Side-chain edits in a minibinder against Microcella gluconokinase

The target was gluconokinase from Microcella.

Target sequence: MPDRPSLVLMGVSAAGKTVVGRDAAARAGVVFLDADDLHPAANVAKMAAGHPLDDADRAPWLDAVGAALRDHRPCVMACSALKRSYRARLRELAPGTLFALLDVPRTVLEGRLARRQGHYMPASLLDSQLATLESPAQGELVTVLDGERSIPQLAQEVADLLPVPASPDVA

Starting binder sequence: SSEELIEAKKKVRKYRRLMIELFPDNGEPATEEQQKLMKKVAKKYLKYAKKYKELTGSSDLSFLND

Co-folded model of the target and the binder:
Amino acid sequence: MPDRPSLVLMGVSAAGKTVVGRDAAARAGVVFLDADDLHPAANVAKMAAGHPLDDADRAPWLDAVGAALRDHRPCVMACSALKRSYRARLRELAPGTLFALLDVPRTVLEGRLARRQGHYMPASLLDSQLATLESPAQGELVTVLDGERSIPQLAQEVADLLPVPASPDVA
Amino acid sequence: SSEELIEAKKKVRKYRRLMIELFPDNGEPATEEQQKLMKKVAKKYLKYAKKYKELTGSSDLSFLND
Repeated sequence: MPDRPSLVLMGVSAAGKTVVGRDAAARAGVVFLDADDLHPAANVAKMAAGHPLDDADRAPWLDAVGAALRDHRPCVMACSALKRSYRARLRELAPGTLFALLDVPRTVLEGRLARRQGHYMPASLLDSQLATLESPAQGELVTVLDGERSIPQLAQEVADLLPVPASPDVA
Repeated sequence: SSEELIEAKKKVRKYRRLMIELFPDNGEPATEEQQKLMKKVAKKYLKYAKKYKELTGSSDLSFLND
């Protein structure tokens, strides 16, 4: 059987990672996972105590995400792996994983946040996320998608990145 | 009540997601503004996690990992 890879779907807050990712996973007949659900309990407790996470805290989170990409292969994983080093770690842990970025212009993101009562994710913090987003390194394979397209169009584009299974196992 | 439990679970998931998304995944230290907002959101998370515990008798939040 051809070995179908997992796919990490990236984007800043309000880019639509979860909505597009769920729809894409359904279209491709694979599992959808959300990396935010994989934080260890210690990380959640630290954040709940009002303390930000550091790189040491994120290392076991990245290990859990990488393991899920292997163990539930093939899957679509929503993950804001904005830093190149995080993407490199995931590629090391789950070789062959595909990466796609929902590229949404700032003005569109602002409009979405305004409609969704963005009091807890104000536009100024959106700027921080966009500034943190490290573009693909030279030679890094990341498929960049026009995030202004409709959810069904984006979901189909993401699903099309995953190879079609061999004939006897085509569902 | 069932409505109170549904609301508590919804709020716990909401504020957990907000805590995670307030900081970039690049490993840089949080700014003072980010720390203030994080503490505000964390208080909301703890409020609803406590409500969930009162309604169920359990601190088990494993539903967040579904």

All structures here are models of the target–binder complex, and all binding outcomes are predictions from them, not measurements.

The first variant, P24T, strengthened predicted binding. Near the end of the binder's first helix, proline had offered only a backbone hydrogen bond to target R58, whereas threonine packed against target M47. Nearby, binder D25 and N26 exchanged backbone hydrogen bonds for other contacts. Threonine restores the backbone NH that proline lacks, which may have let this end of the helix settle differently. This variant became the reference.

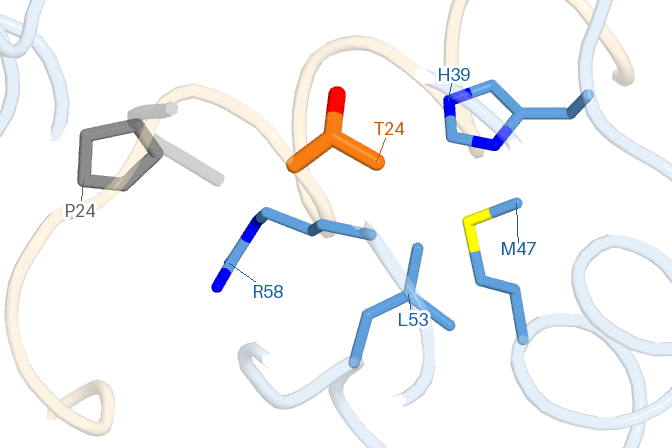
P24T near target H39, M47, L53 and R58, with the old binder overlaid on the new pose, the old side chain gray, the new one orange and target residues blue. Each close-up shows one of several predicted models, with close polar atoms joined by dashes; only those that persist from model to model count as bonds in the text.

A8V, earlier in the same helix, left predicted binding about where it was. Neither alanine nor valine made a lasting contact with the target, so the extra bulk apparently had nothing to act on. The reference kept alanine.

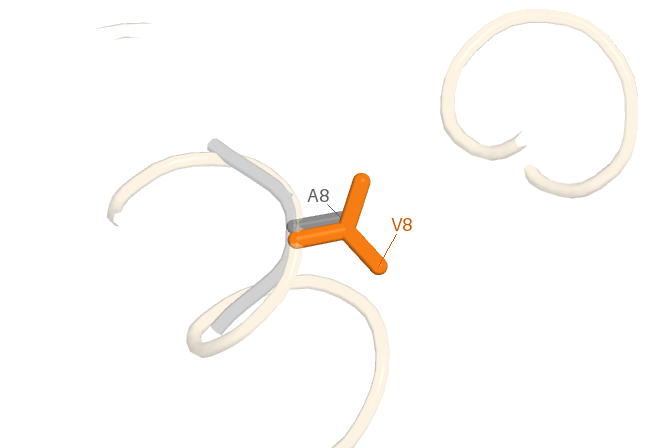
A8V, with no target residue near enough to be drawn.

With F23Y, predicted binding was stronger. The tyrosine ring, late in the first helix, lay where phenylalanine had, against target M47 and the loop residues G50, H51 and P52. Its backbone gained a hydrogen bond to target R58, while binder T24 now hydrogen-bonded to target H39 and packed against W61. The benefit plausibly came from keeping the aromatic fit while seating the neighboring residue better. Y23 joined T24 in the reference.

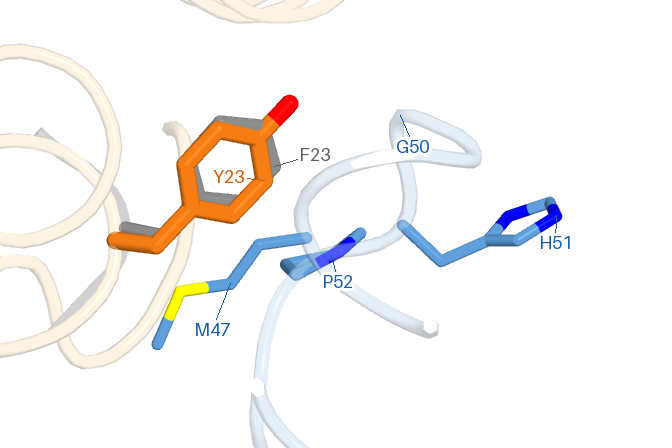
F23Y beside target M47, G50, H51 and P52.

R17K made no appreciable difference to predicted binding. The first-helix arginine had no consistent partner, while lysine formed salt bridges with target D34 and D36. However, binder E21 also came close to the like-charged D36, which may have offset any gain. The edit was not kept.

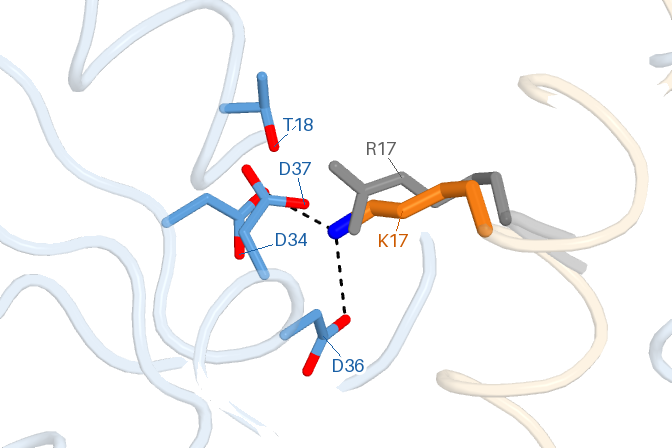
R17K with target T18, D34, D36 and D37.

Predicted binding weakened with E21L. This first-helix glutamate had formed a salt bridge with target R116 and packed against M121. Leucine touched target S13, M121 and L125 but could make no polar bond, and binder T24 lost its hydrogen bond to H39 and its contact with W61. Extra nonpolar contact seemed a poor exchange for those interactions, and glutamate stayed.

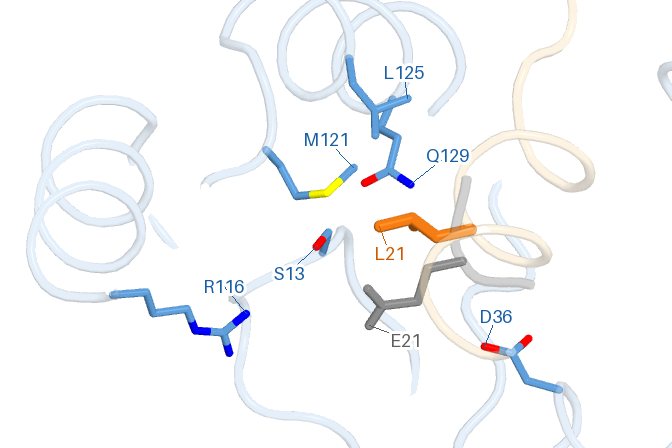
E21L among target S13, D36, R116, M121, L125 and Q129.

K14R, in the middle of the first helix, was essentially neutral for predicted binding. Both basic side chains only grazed target Q117. A hydrogen bond appeared between binder N26 and the backbone of target L53 without evident benefit, and the reference was unchanged.

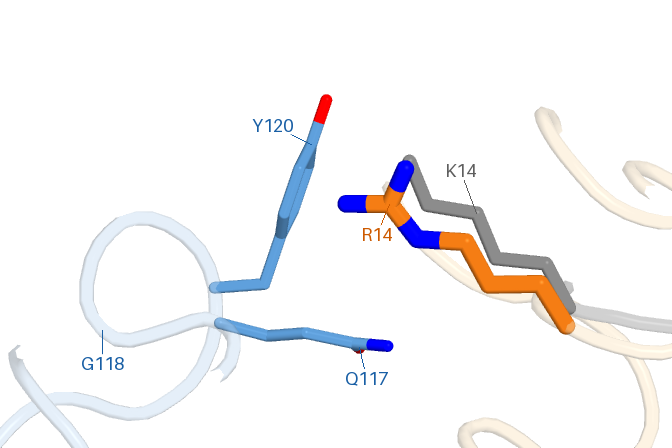
K14R near target Q117, G118 and Y120.

Q34E, near the start of the binder's second helix, gave stronger predicted binding. Glutamine had hydrogen-bonded to the backbone of target S124, whereas glutamate packed against L125. Elsewhere, binder E21 traded its R116 salt bridge for a hydrogen bond to S13, and Y23 lost its backbone bond to R58. In the binder's connecting loop, N26 settled against target P52 and bonded to the L53 backbone. The new charge had no obvious partner, so these mixed changes do not clearly explain the gain. The reference now carried T24, Y23 and E34.

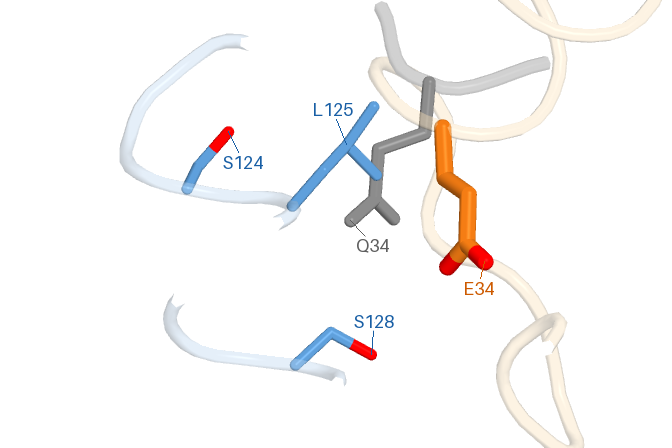
Q34E alongside target S124, L125 and S128.

E21D made predicted binding much weaker. Aspartate kept the charge but, one methylene shorter, lost the hydrogen bond to target S13 and sat near the negatively charged D36. The salt bridge from binder E28 to target K83 also disappeared. Glutamate's length probably let it reach a partner while avoiding the worst of that repulsion, and it was retained.

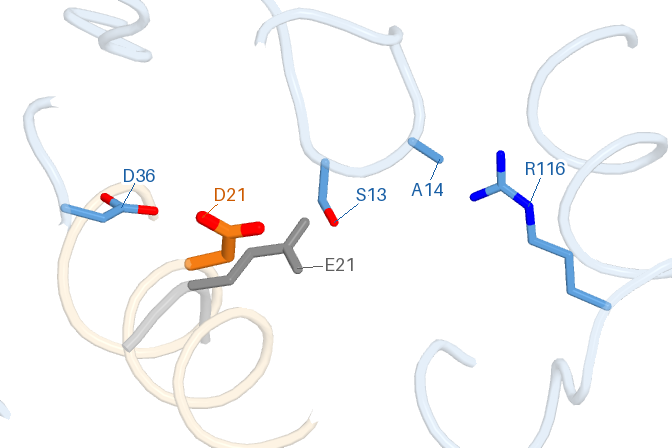
E21D with target S13, A14, D36 and R116.

Predicted binding was also far weaker with D25H. At the tip of the first helix, aspartate had hydrogen-bonded to target S80 and packed against L82. Histidine merely brushed target R58, S128, Q129 and T132. Binder E21, Y23 and T24 each lost a hydrogen bond, and gains that included a salt bridge from binder R16 to target D37 did not compensate. The ring apparently could not replace a compact carboxylate, and the edit was dropped.

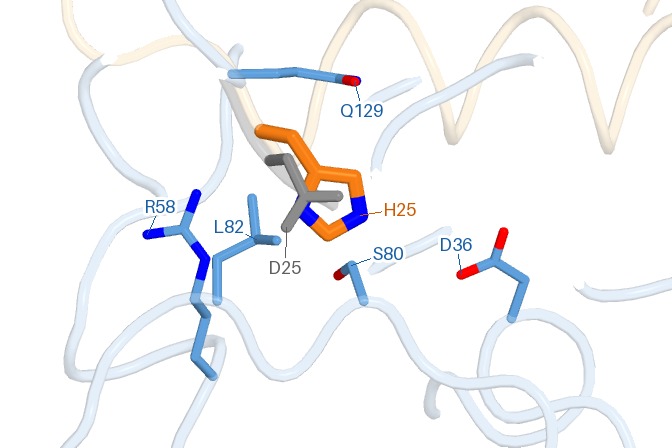
D25H near target D36, R58, S80, L82 and Q129.

D25F likewise caused a large loss of predicted binding. Phenylalanine did pack against target S80, L82 and Q129, but it could not hydrogen-bond to the serine. In the adjoining binder loop, N26 lost its hold on target P52 and L53, and E28 its salt bridge to K83. Hydrophobic bulk here seemed to cost both a polar anchor and the loop's placement, so D25 remained.

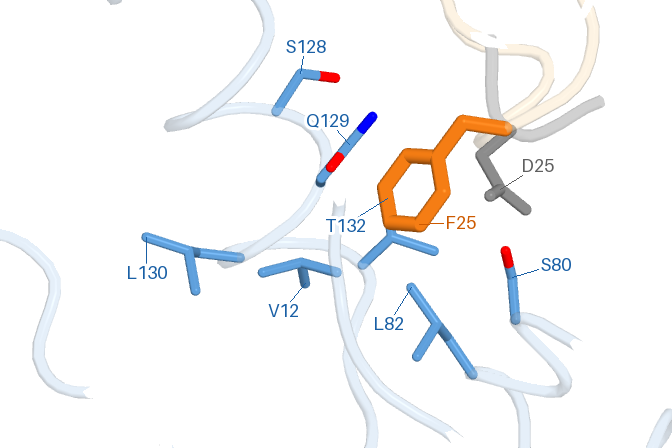
D25F among target V12, S80, L82, Q129 and T132.

Y23K weakened predicted binding sharply. In the current reference, tyrosine hydrogen-bonded to the backbone of target M47, besides covering M47, G50, H51 and P52. Lysine touched M47 and L53 and made a backbone bond to R58, but gave up tyrosine's hydrogen bond and the G50–P52 surface. Binder N26 lost its contacts with that loop too. A flexible, charged chain was probably a poor substitute for a flat ring, and it was not adopted.

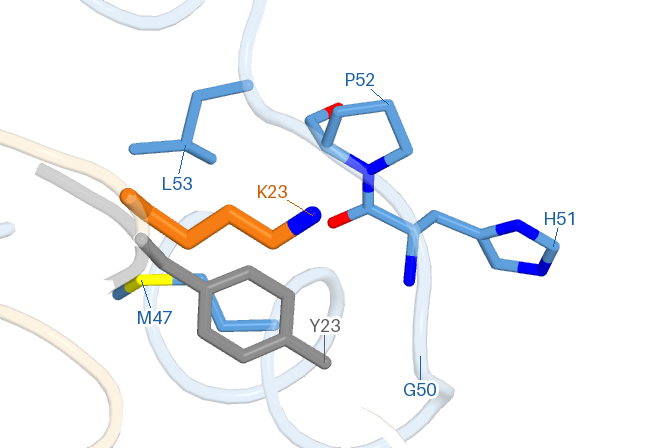
Y23K beside target M47, G50, H51, P52 and L53.

For T24G, predicted binding came out weaker. Glycine preserved the backbone hydrogen bond that threonine was making to target R58, but had no side chain to bond with H39 or pack against W61. The flanking binder residues Y23 and D25 also lost contacts. Together with the proline comparison, this suggested that threonine's side chain mattered in itself, and the reference kept it.

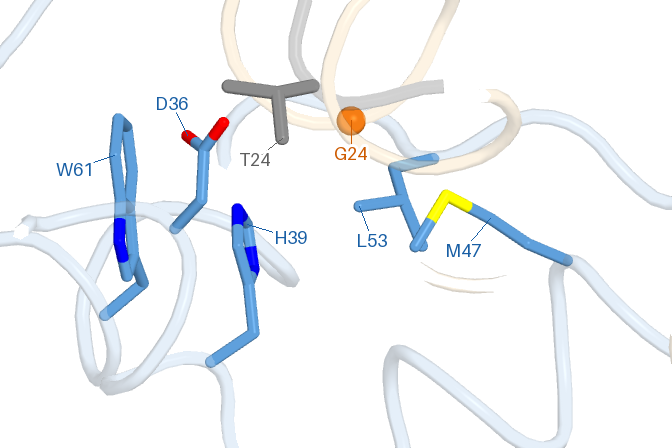
T24G with target D36, H39, M47, L53 and W61.

D25Q gave weaker predicted binding, though the loss was smaller than with histidine or phenylalanine. Glutamine reached across to hydrogen-bond with the side chain and backbone of target S13, and packed against S80 and Q129. It abandoned aspartate's bond to S80 and contact with L82, while binder N26 again let go of P52 and L53. The new bonds may have softened the loss, but aspartate stayed.

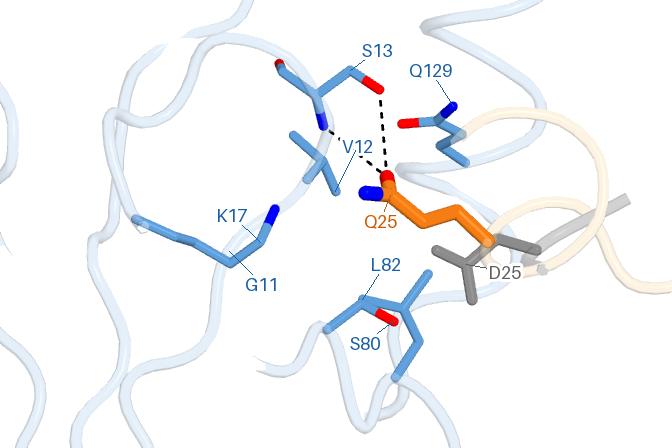
D25Q near target G11, V12, S13, S80, L82 and Q129.

Y23N produced much weaker predicted binding. Asparagine touched target M47 and L53 and bonded to the L53 backbone, but left G50, H51 and P52 uncovered. The binder's pose shifted, bringing its D25 into salt bridges with target R58 and K83, though also near D55, and breaking hydrogen bonds made by its E21 and T24. The ring had apparently helped position the whole binder, and the variant was set aside.

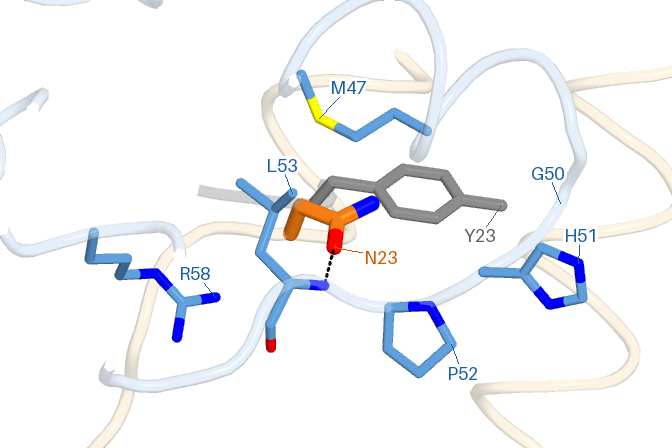
Y23N with target M47, G50, H51, P52, L53 and R58.

With Y23W, predicted binding was weaker, although less so than with lysine or asparagine. Tryptophan covered the same target residues as tyrosine but lacked its hydrogen bond to the M47 backbone. Binder M38 moved from target P52 to L125, and binder E21 regained the R116 salt bridge without rescuing the variant. Ring packing seemed to supply much of this position's value, with tyrosine's size and hydroxyl suiting it best. Tyrosine was kept.

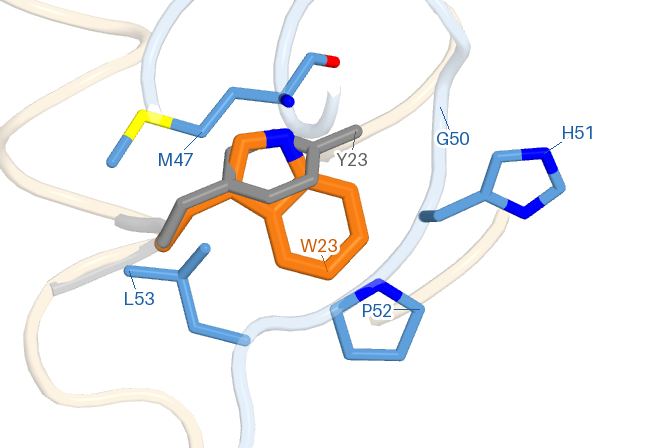
Y23W against target M47, G50, H51, P52 and L53.

E21L, now made in the reference containing E34, left predicted binding far weaker. Leucine packed only against target M121, the hydrogen bond to S13 vanished, and the pose shifted. Binder R16 gained contacts with target D36, D37 and H39, but binder T24 again lost H39 and W61. In both backgrounds, then, glutamate appeared to help hold the end of the helix in place, and it remained.

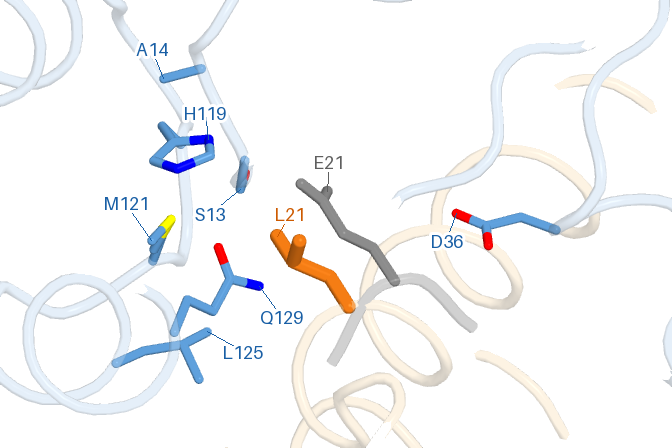
E21L near target S13, A14, D36, M121, L125 and Q129.

K44R, in the second helix, left predicted binding effectively unchanged. Lysine had scarcely reached target Y120, whereas arginine packed against it and formed a hydrogen bond. Those added contacts do not explain the flat result, and the edit was not carried forward.

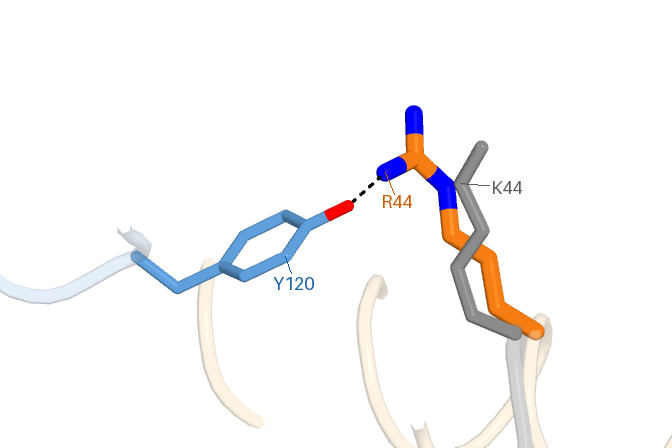
K44R next to target Y120.

The best design overall combined P24T, F23Y and Q34E. Its predicted binding was much stronger than that of the starting binder, and its interface was modeled with confidence.

Final binder sequence: SSEELIEAKKKVRKYRRLMIELYTDNGEPATEEEQKLMKKVAKKYLKYAKKYKELTGSSDLSFLND

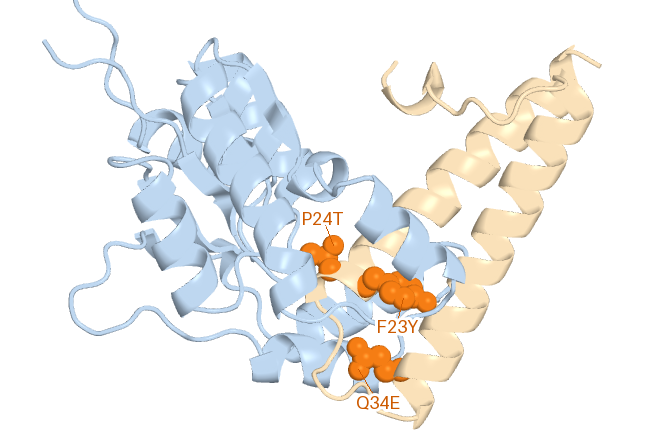
The whole final complex, with the target pale blue, the binder pale orange and the side chains changed by P24T, F23Y and Q34E shown as orange spheres.

For this target, the predictions favor a closely fitted set of side chains at the end of the binder's first helix. Position 21 needs glutamate's length and polarity to reach target S13 or R116. Position 23 needs an aromatic ring over target M47 and G50–P52, preferably tyrosine. Position 24 suits a small side chain that can both hydrogen-bond and pack, as threonine does with target H39 and W61, and position 25 suits a short acid against target S80 and L82. In the second helix, glutamate is preferred to glutamine at 34, beside target L125.

Around these, binder Y15, L18 and L37 rested on target Y120, and binder M19, A42, Y45 and L46 on target A48. These largely hydrophobic contacts were never edited, so their importance is inferred from the model alone. The edits at binder positions 8, 14, 17 and 44 offered no predicted gain, even when they added bonds. The predictions argue against a hydrophobe or shortened acid at 21, a nonaromatic or oversized residue at 23, proline or glycine at 24, and a bulkier replacement for the aspartate at 25.